# A nanobody against the UPF0250 protein DPBNPPHM_04127

An arginine projects from a strand of the target, the gammaproteobacterial UPF0250 protein DPBNPPHM_04127, offering a positive charge and several hydrogen-bond donors. The site around it includes nonpolar strand residues and the face of a helix. The structures here are predicted, and every verdict on binding is computed from their interfaces rather than measured.

Target sequence: MAKPVNQEPPKIEFPCRYSIRVLGEGHDQFIDRVVEIIQGHAPELKREHAKAKNSSKGTWLSVHVVIDATGEEQLAAIHMSLKAYASVKMVI

Starting nanobody: EVQLVESGGGLVQAGGSLRLSCAASGFTVSGYAMGWYRQAPGKQRVVVASINILGITFYPDSVKGRFTISRDNAKNTVYLQMNSLKPEDTAVYYCAKDSTDPDNDYDHWGQGTQVTVSS

Predicted starting complex, target first:
Amino acid sequence: MAKPVNQEPPKIEFPCRYSIRVLGEGHDQFIDRVVEIIQGHAPELKREHAKAKNSSKGTWLSVHVVIDATGEEQLAAIHMSLKAYASVKMVI
Amino acid sequence: EVQLVESGGGLVQAGGSLRLSCAASGFTVSGYAMGWYRQAPGKQRVVVASINILGITFYPDSVKGRFTISRDNAKNTVYLQMNSLKPEDTAVYYCAKDSTDPDNDYDHWGQGTQVTVSS
Repeated sequence: MAKPVNQEPPKIEFPCRYSIRVLGEGHDQFIDRVVEIIQGHAPELKREHAKAKNSSKGTWLSVHVVIDATGEEQLAAIHMSLKAYASVKMVI
Repeated sequence: EVQLVESGGGLVQAGGSLRLSCAASGFTVSGYAMGWYRQAPGKQRVVVASINILGITFYPDSVKGRFTISRDNAKNTVYLQMNSLKPEDTAVYYCAKDSTDPDNDYDHWGQGTQVTVSS
């Protein structure tokens, strides 16, 4: 087989590695607050494992984390909590 | 092989509407976060809509209320409905599949479809 790795996306089975990208207002506390919100639902997330960068237009920060998602209820709770934080403008 | 093919772009007058399609093969769109991005000449590619595996959608303020992302799992296709188009929406629009690598922004994306909005 020349092609590696699963080319067919399976039905989501938990636990799984799950990527969350959060974009919002670039202030000093944004990254820490985003991580804290996610840690409230995924406590194993460590602050040092969050990756952050400025948007190319310079007005937003992008925070990227990968968690060990445990179920659809956990993911929904994370997204609801992120939406409630006014500095969050986009989640991918 | 993962493939994404965008279509539905074209020339439209300001205030008009277009519906973009992204036909996917090699994976099931419902199993991944999917997004629409655009790139205007001389600018970087930016996200304009996303839909996650739970069906939750997000939009930046610049298009919120005008753009709607959706998916049709039976056709393995993602759509972007664009209403109230403005000249500022002129760009190449790309469909993208979420990356599973935290150091990469995208896993796969298509060749794009041109949207041109005349004043």

Numbering runs sequentially along each chain and follows no antibody scheme. At the start, the binder's CDR3 loop meets target Arg21 through a salt bridge from Asp98 and backbone hydrogen bonds from Asn104 and Asp105. In CDR2, Leu54, Ile56 and Phe58 lie along the target helix, while framework Val47 and Pro60 rest against target Met90. Each trial alters the parent, the best design so far, and all substitutions are in the binder.

## 1. Gly31, Tyr59 and Pro102

With arginine in place of Gly31, phenylalanine in place of Tyr59 and methionine in place of Pro102, predicted binding is weaker. In the parent, the first two only graze the target, while Pro102 lies against target Val66 and forms a backbone hydrogen bond to His64. The variant cannot be placed reliably, and no single substitution can be blamed.

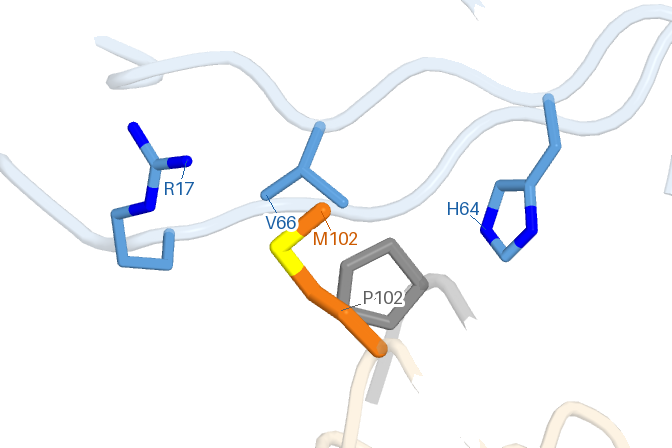
Methionine (orange) in place of Pro102 (gray), overlaid on the parent's pose, with target Arg17, His64 and Val66 in blue. The close-ups each come from a single predicted structure, whose polar contacts are dashed; the text goes by what most predictions agree on, which may be fewer bonds.

## 2. Ile56

Asparagine in place of Ile56 is predicted to bind worse. The isoleucine rests against target His79, and a polar amide of similar size probably covers that ring less favorably. This remains an inference, since the variant's pose is uncertain.

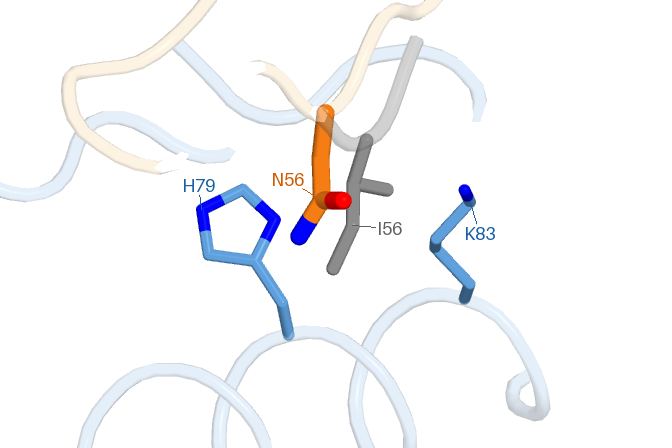
Asparagine in place of Ile56, with target His79 and Lys83.

## 3. Tyr32

Methionine in place of Tyr32 comes out behind in the prediction. The tyrosine has no consistent target contact and the variant has no dependable pose, so contacts offer no explanation. An aromatic ring here may help support the binder's own loops.

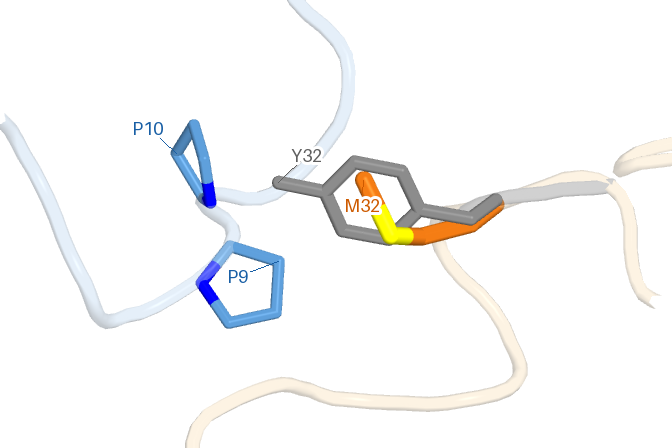
Methionine in place of Tyr32, overlaid on the parent's pose, with target Pro9 and Pro10.

## 4. Tyr59, Asp101 and Asp103

With isoleucine in place of Tyr59, asparagine in place of Asp101 and glutamine in place of Asp103, predicted affinity decreases. Of the three, only Asp103 has a substantial contact, a salt bridge to target Lys51 that neutral glutamine cannot reproduce. That loss may contribute, but it is not isolated, and the variant's placement is doubtful.

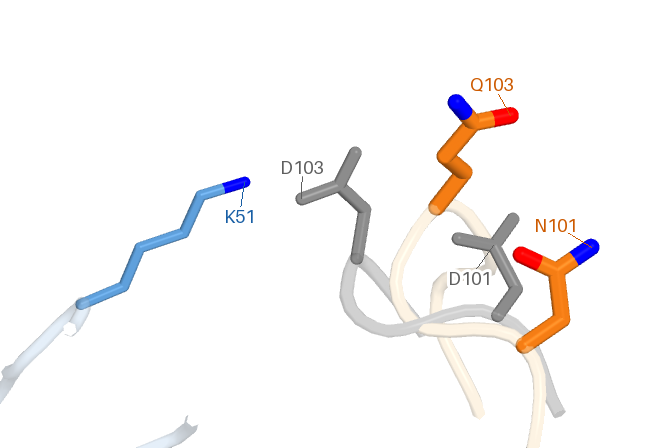
Asparagine in place of Asp101 and glutamine in place of Asp103, with target Lys51.

## 5. Tyr32, Ser99 and Pro102

This trial puts leucine in place of Tyr32, histidine in place of Ser99 and threonine in place of Pro102, and the modelled interface deteriorates. Histidine adds bulk where serine brushes target Ser19 and Arg21, and threonine removes the rigid ring lying on target Val66. Without a trustworthy pose, the cause stays open. The starting design remains the parent.

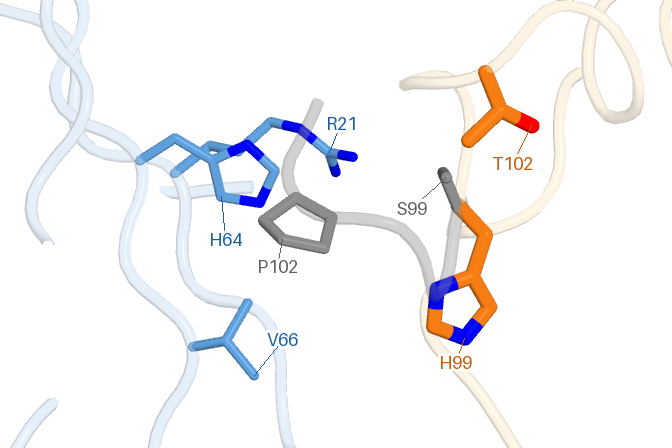
Histidine in place of Ser99 and threonine in place of Pro102, overlaid on the parent's pose, with target Arg21, His64 and Val66.

## 6. Tyr32, Asp98 and Asp101

With phenylalanine in place of Tyr32, leucine in place of Asp98 and isoleucine in place of Asp101, predicted affinity increases greatly. Position 98 trades its salt bridge to target Arg21 for nonpolar contact with target Ile92. Phe32 has no stable partner on the target, and Ile101 only skims target Ser19.

The binder also shifts. Its Ile56 reaches target Ala76, Thr100 meets target Tyr18, and the Ser99 backbone bonds to target Arg21 as the Asp105 backbone lets go. Binder Val47 and Ser50 lose their contact with Ile92. Leucine plausibly suits that hydrophobic residue better than a carboxylate does, although its effect is not isolated. All three substitutions pass into the new parent.

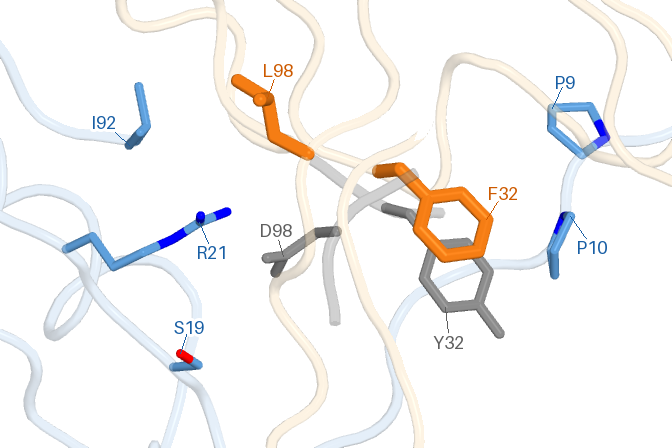
Leucine in place of Asp98 and phenylalanine in place of Tyr32, with target Pro9, Pro10, Ser19, Arg21 and Ile92.

## 7. Ala33, Ile56 and Ile101

A variant with glycine in place of Ala33, leucine in place of Ile56 and aspartate in place of Ile101 is predicted to bind worse. Leu56 keeps contact with target Ala76 and His79 but misses Met80. As the pose shifts, binder Phe58 leaves target His79 and gains Val88 and Lys89, while binder Thr100 loses target Tyr18 and Ser19. The losses apparently outweigh the gains, but this trial cannot apportion them among the substitutions.

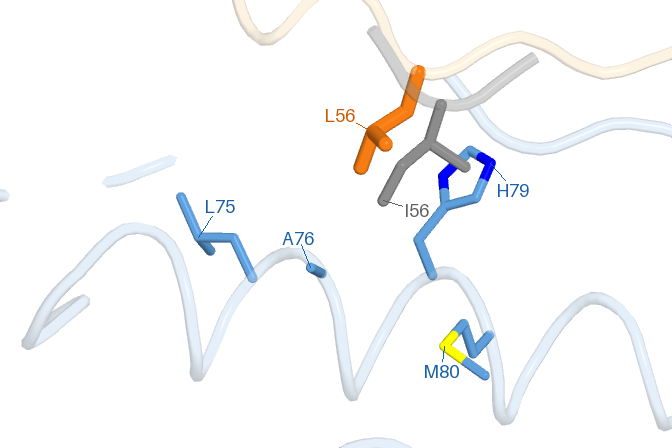
Leucine in place of Ile56, with target Leu75, Ala76, His79 and Met80.

## 8. Thr100

Serine in place of Thr100 makes predicted binding weaker. Both residues lie against target Tyr18 and share a main-chain hydrogen bond with target Ser19, so the contacts do not distinguish them. Threonine's extra methyl group may fill space more closely or favor an extended backbone for pairing with the strand.

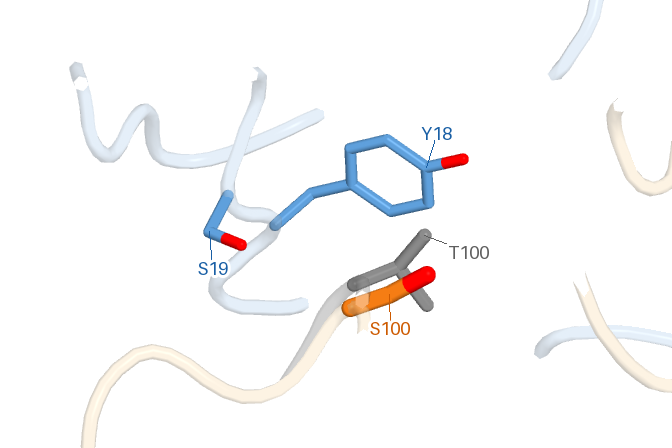
Serine in place of Thr100, with target Tyr18 and Ser19.

## 9. Pro102

Alanine in place of Pro102 leaves predicted affinity essentially unchanged. It loses proline's contact with target Val66 but stays against Arg17 and adds a main-chain hydrogen bond to it, while binder Ile101 gains target Ile12. These changes may cancel, and the parent keeps its proline.

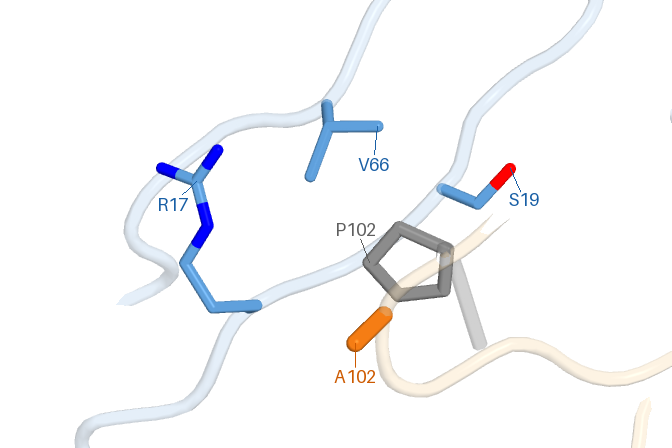
Alanine in place of Pro102, with target Arg17, Ser19 and Val66.

## 10. Leu54

With tyrosine in place of Leu54, the modelled interface deteriorates. Either side chain touches target Glu72, Leu75 and Ala76, but the larger, flat ring may fit this stretch of helix less well. Elsewhere, binder Asp61 comes near target Glu25, a potentially repulsive pairing, and binder Pro102 gains contact with target Ser19.

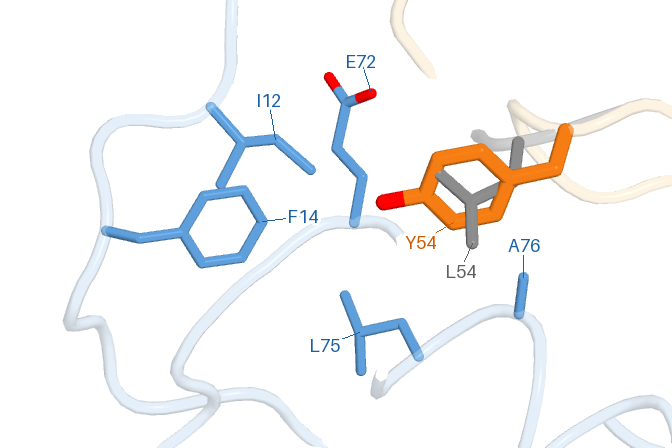
Tyrosine in place of Leu54, with target Ile12, Phe14, Glu72, Leu75 and Ala76.

## 11. Asp107

Tryptophan in place of Asp107 comes out far behind in the prediction. In this parent, Asp107 forms a salt bridge with target Arg21, which a bulky, neutral indole cannot do. Lost charge pairing is a likely cause, although the variant has no reliable pose and added bulk may also matter.

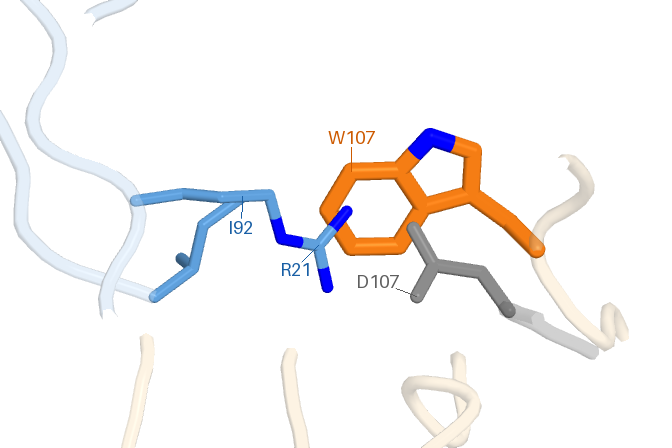
Tryptophan in place of Asp107, overlaid on the parent's pose, with target Arg21 and Ile92.

## 12. Ser30, Leu98 and Ser99

With glycine in place of each of Ser30, Leu98 and Ser99, predicted binding is much weaker. Position 30 remains marginal, near target Pro9, but position 98 loses target Ile92 and position 99 loses its backbone bond to target Arg21. Binder Thr100 also releases the target strand. New bonds from binder Pro102 and Asn104 to target Ser19, and from Asp105 to Arg21, evidently do not compensate. Adjacent glycines probably loosen CDR3 as well as removing nonpolar surface.

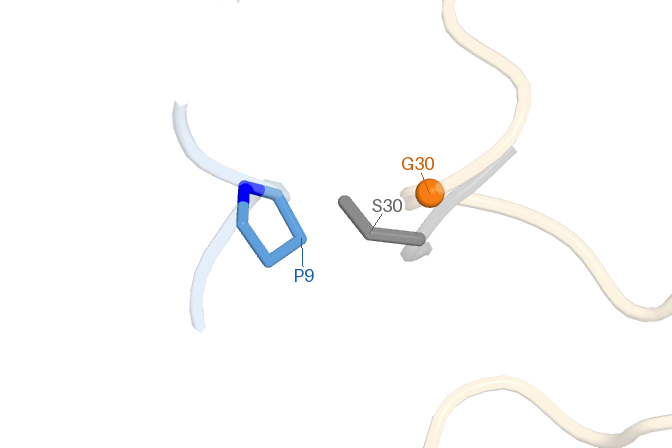
Glycine in place of Ser30, with target Pro9.

## 13. Pro102

When glutamate stands in place of Pro102, predicted affinity decreases. Like alanine, it loses target Val66, stays against Arg17 and bonds to that residue's backbone, but no salt bridge appears despite the opposite charges. Since alanine is tolerated, the cost probably comes from glutamate's length or charge more than from losing the proline ring.

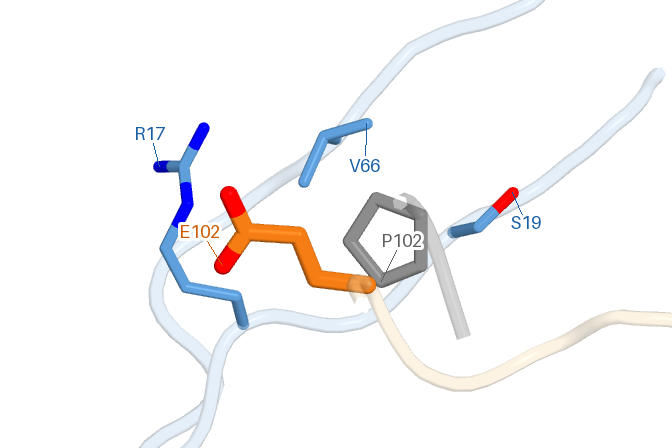
Glutamate in place of Pro102, with target Arg17, Ser19 and Val66.

## 14. Ile101

With aspartate in place of Ile101, the modelled interface improves. Both residues make only glancing contact with target Ser19, so direct interactions do not explain the gain. Aspartate may better suit a loop position facing water. The variant becomes the parent, and this return to the starting residue shows that the gain in trial 6 does not depend on isoleucine.

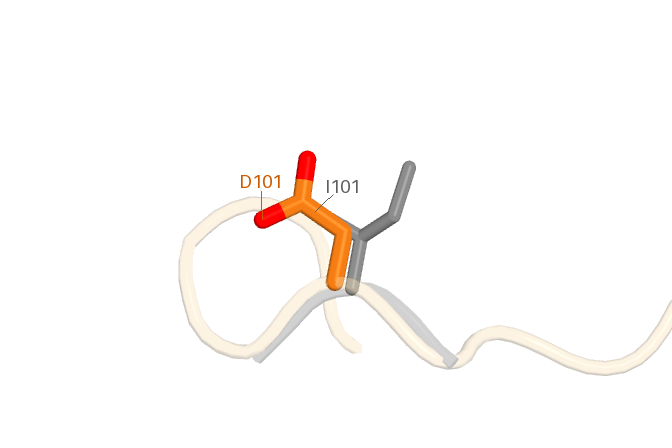
Aspartate in place of Ile101, with no target residue near enough to be drawn.

## 15. Ala33

Glycine in place of Ala33 is predicted to bind far worse. Neither residue holds a steady contact with the target, yet the pose moves. Binder Ser50 loses its hydrogen bond to the backbone of target Val91, and Leu54 and Ile56 both leave target Ala76. Binder Gln44 and Asp105 pick up target Lys57 and Lys53, respectively. The alanine may act indirectly, bracing the binder so that CDR2 sits against the helix.

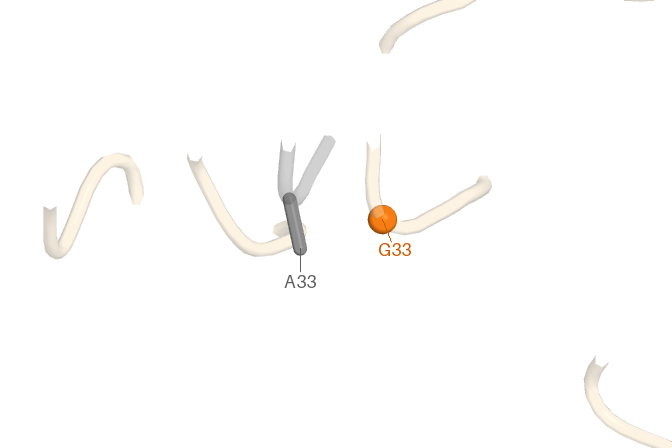
Glycine in place of Ala33, with no target residue close enough to appear.

## 16. Leu54, Tyr59 and Asp101

The combination of isoleucine in place of Leu54, phenylalanine in place of Tyr59 and serine in place of Asp101 comes out behind in the prediction. All three positions keep their target neighbors, including Glu72, Leu75 and Ala76 for position 54. Binder Asp61 no longer nestles against target Lys89, while binder Thr28 gains target Pro10. That loss or the altered branching at position 54 could matter, but the effects cannot be separated.

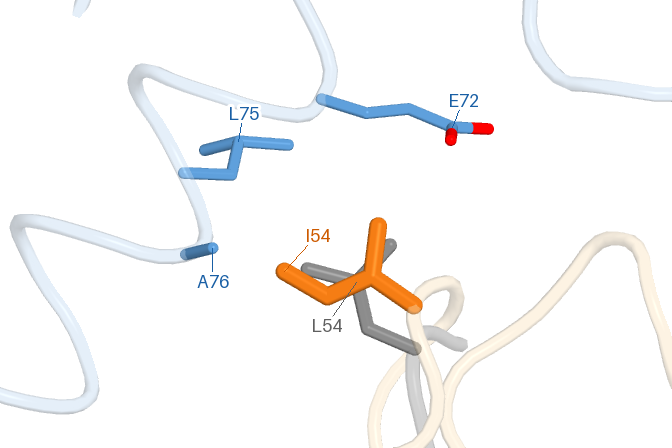
Isoleucine in place of Leu54, with target Glu72, Leu75 and Ala76.

## 17. Thr28

With arginine in place of Thr28, predicted binding stays about the same. Threonine grazes target Glu8, whereas arginine lies against target Pro9 without forming a salt bridge. This peripheral contact seems to add little, and the substitution is not kept.

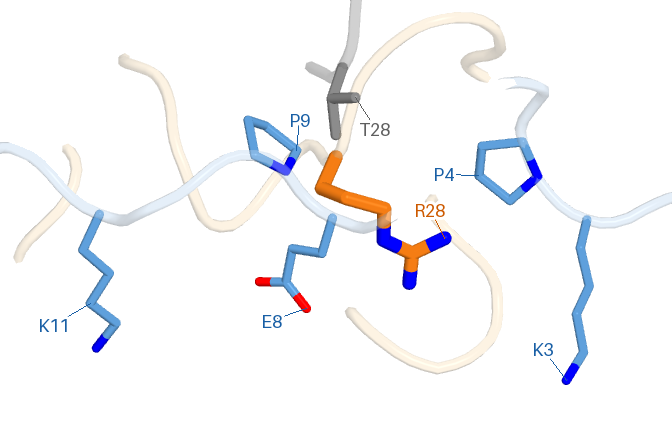
Arginine in place of Thr28, with target Lys3, Pro4, Glu8, Pro9 and Lys11.

## The resulting design and the target's preferences

The best design is that of trial 14, which differs from the start only by phenylalanine in place of Tyr32 and leucine in place of Asp98. It is predicted to bind far better than the start, with moderate confidence in the modelled interface.

Final nanobody: EVQLVESGGGLVQAGGSLRLSCAASGFTVSGFAMGWYRQAPGKQRVVVASINILGITFYPDSVKGRFTISRDNAKNTVYLQMNSLKPEDTAVYYCAKLSTDPDNDYDHWGQGTQVTVSS

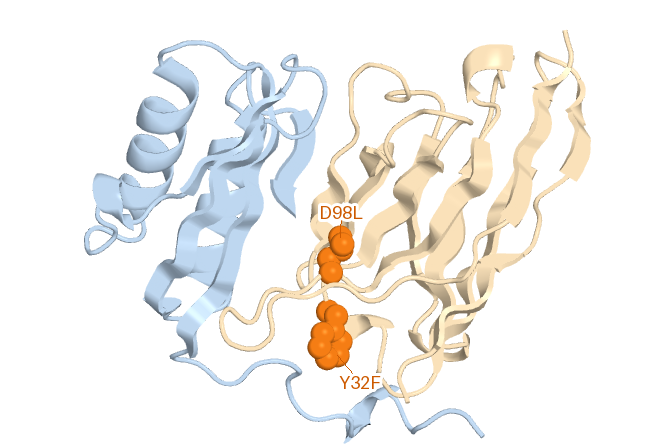
The final complex, with the target pale blue, the binder pale orange and the side chains that differ from the start as orange spheres.

Along the target helix, the predictions favor closely fitting nonpolar side chains in CDR2. Binder Leu54 covers target Glu72, Leu75 and Ala76, Ile56 covers Ala76, His79 and Met80, and Phe58, never varied, spans helix and strand. Framework contacts with target Lys89 and Met90 extend this surface.

On the target strands, they favor a division of labor in CDR3. Leu98 supplies a hydrophobic partner for target Ile92, while acidic Asp107 and the Ser99 backbone satisfy target Arg21. Branched Thr100 lies against target Tyr18 and pairs with the backbone of Ser19. Aspartate is preferred to isoleucine at binder position 101, and compact proline or alanine suits 102. Behind these contacts, the favored design has an aromatic residue at 32 and alanine at 33.

The predictions argue against a polar amide at binder position 56, a large ring at 54 or 107, serine at 100 and glutamate at 102. They also disfavor glycine within the contacting stretch of CDR3, though it is tried only in combination, and at position 33, which matters without any steady contact with the target.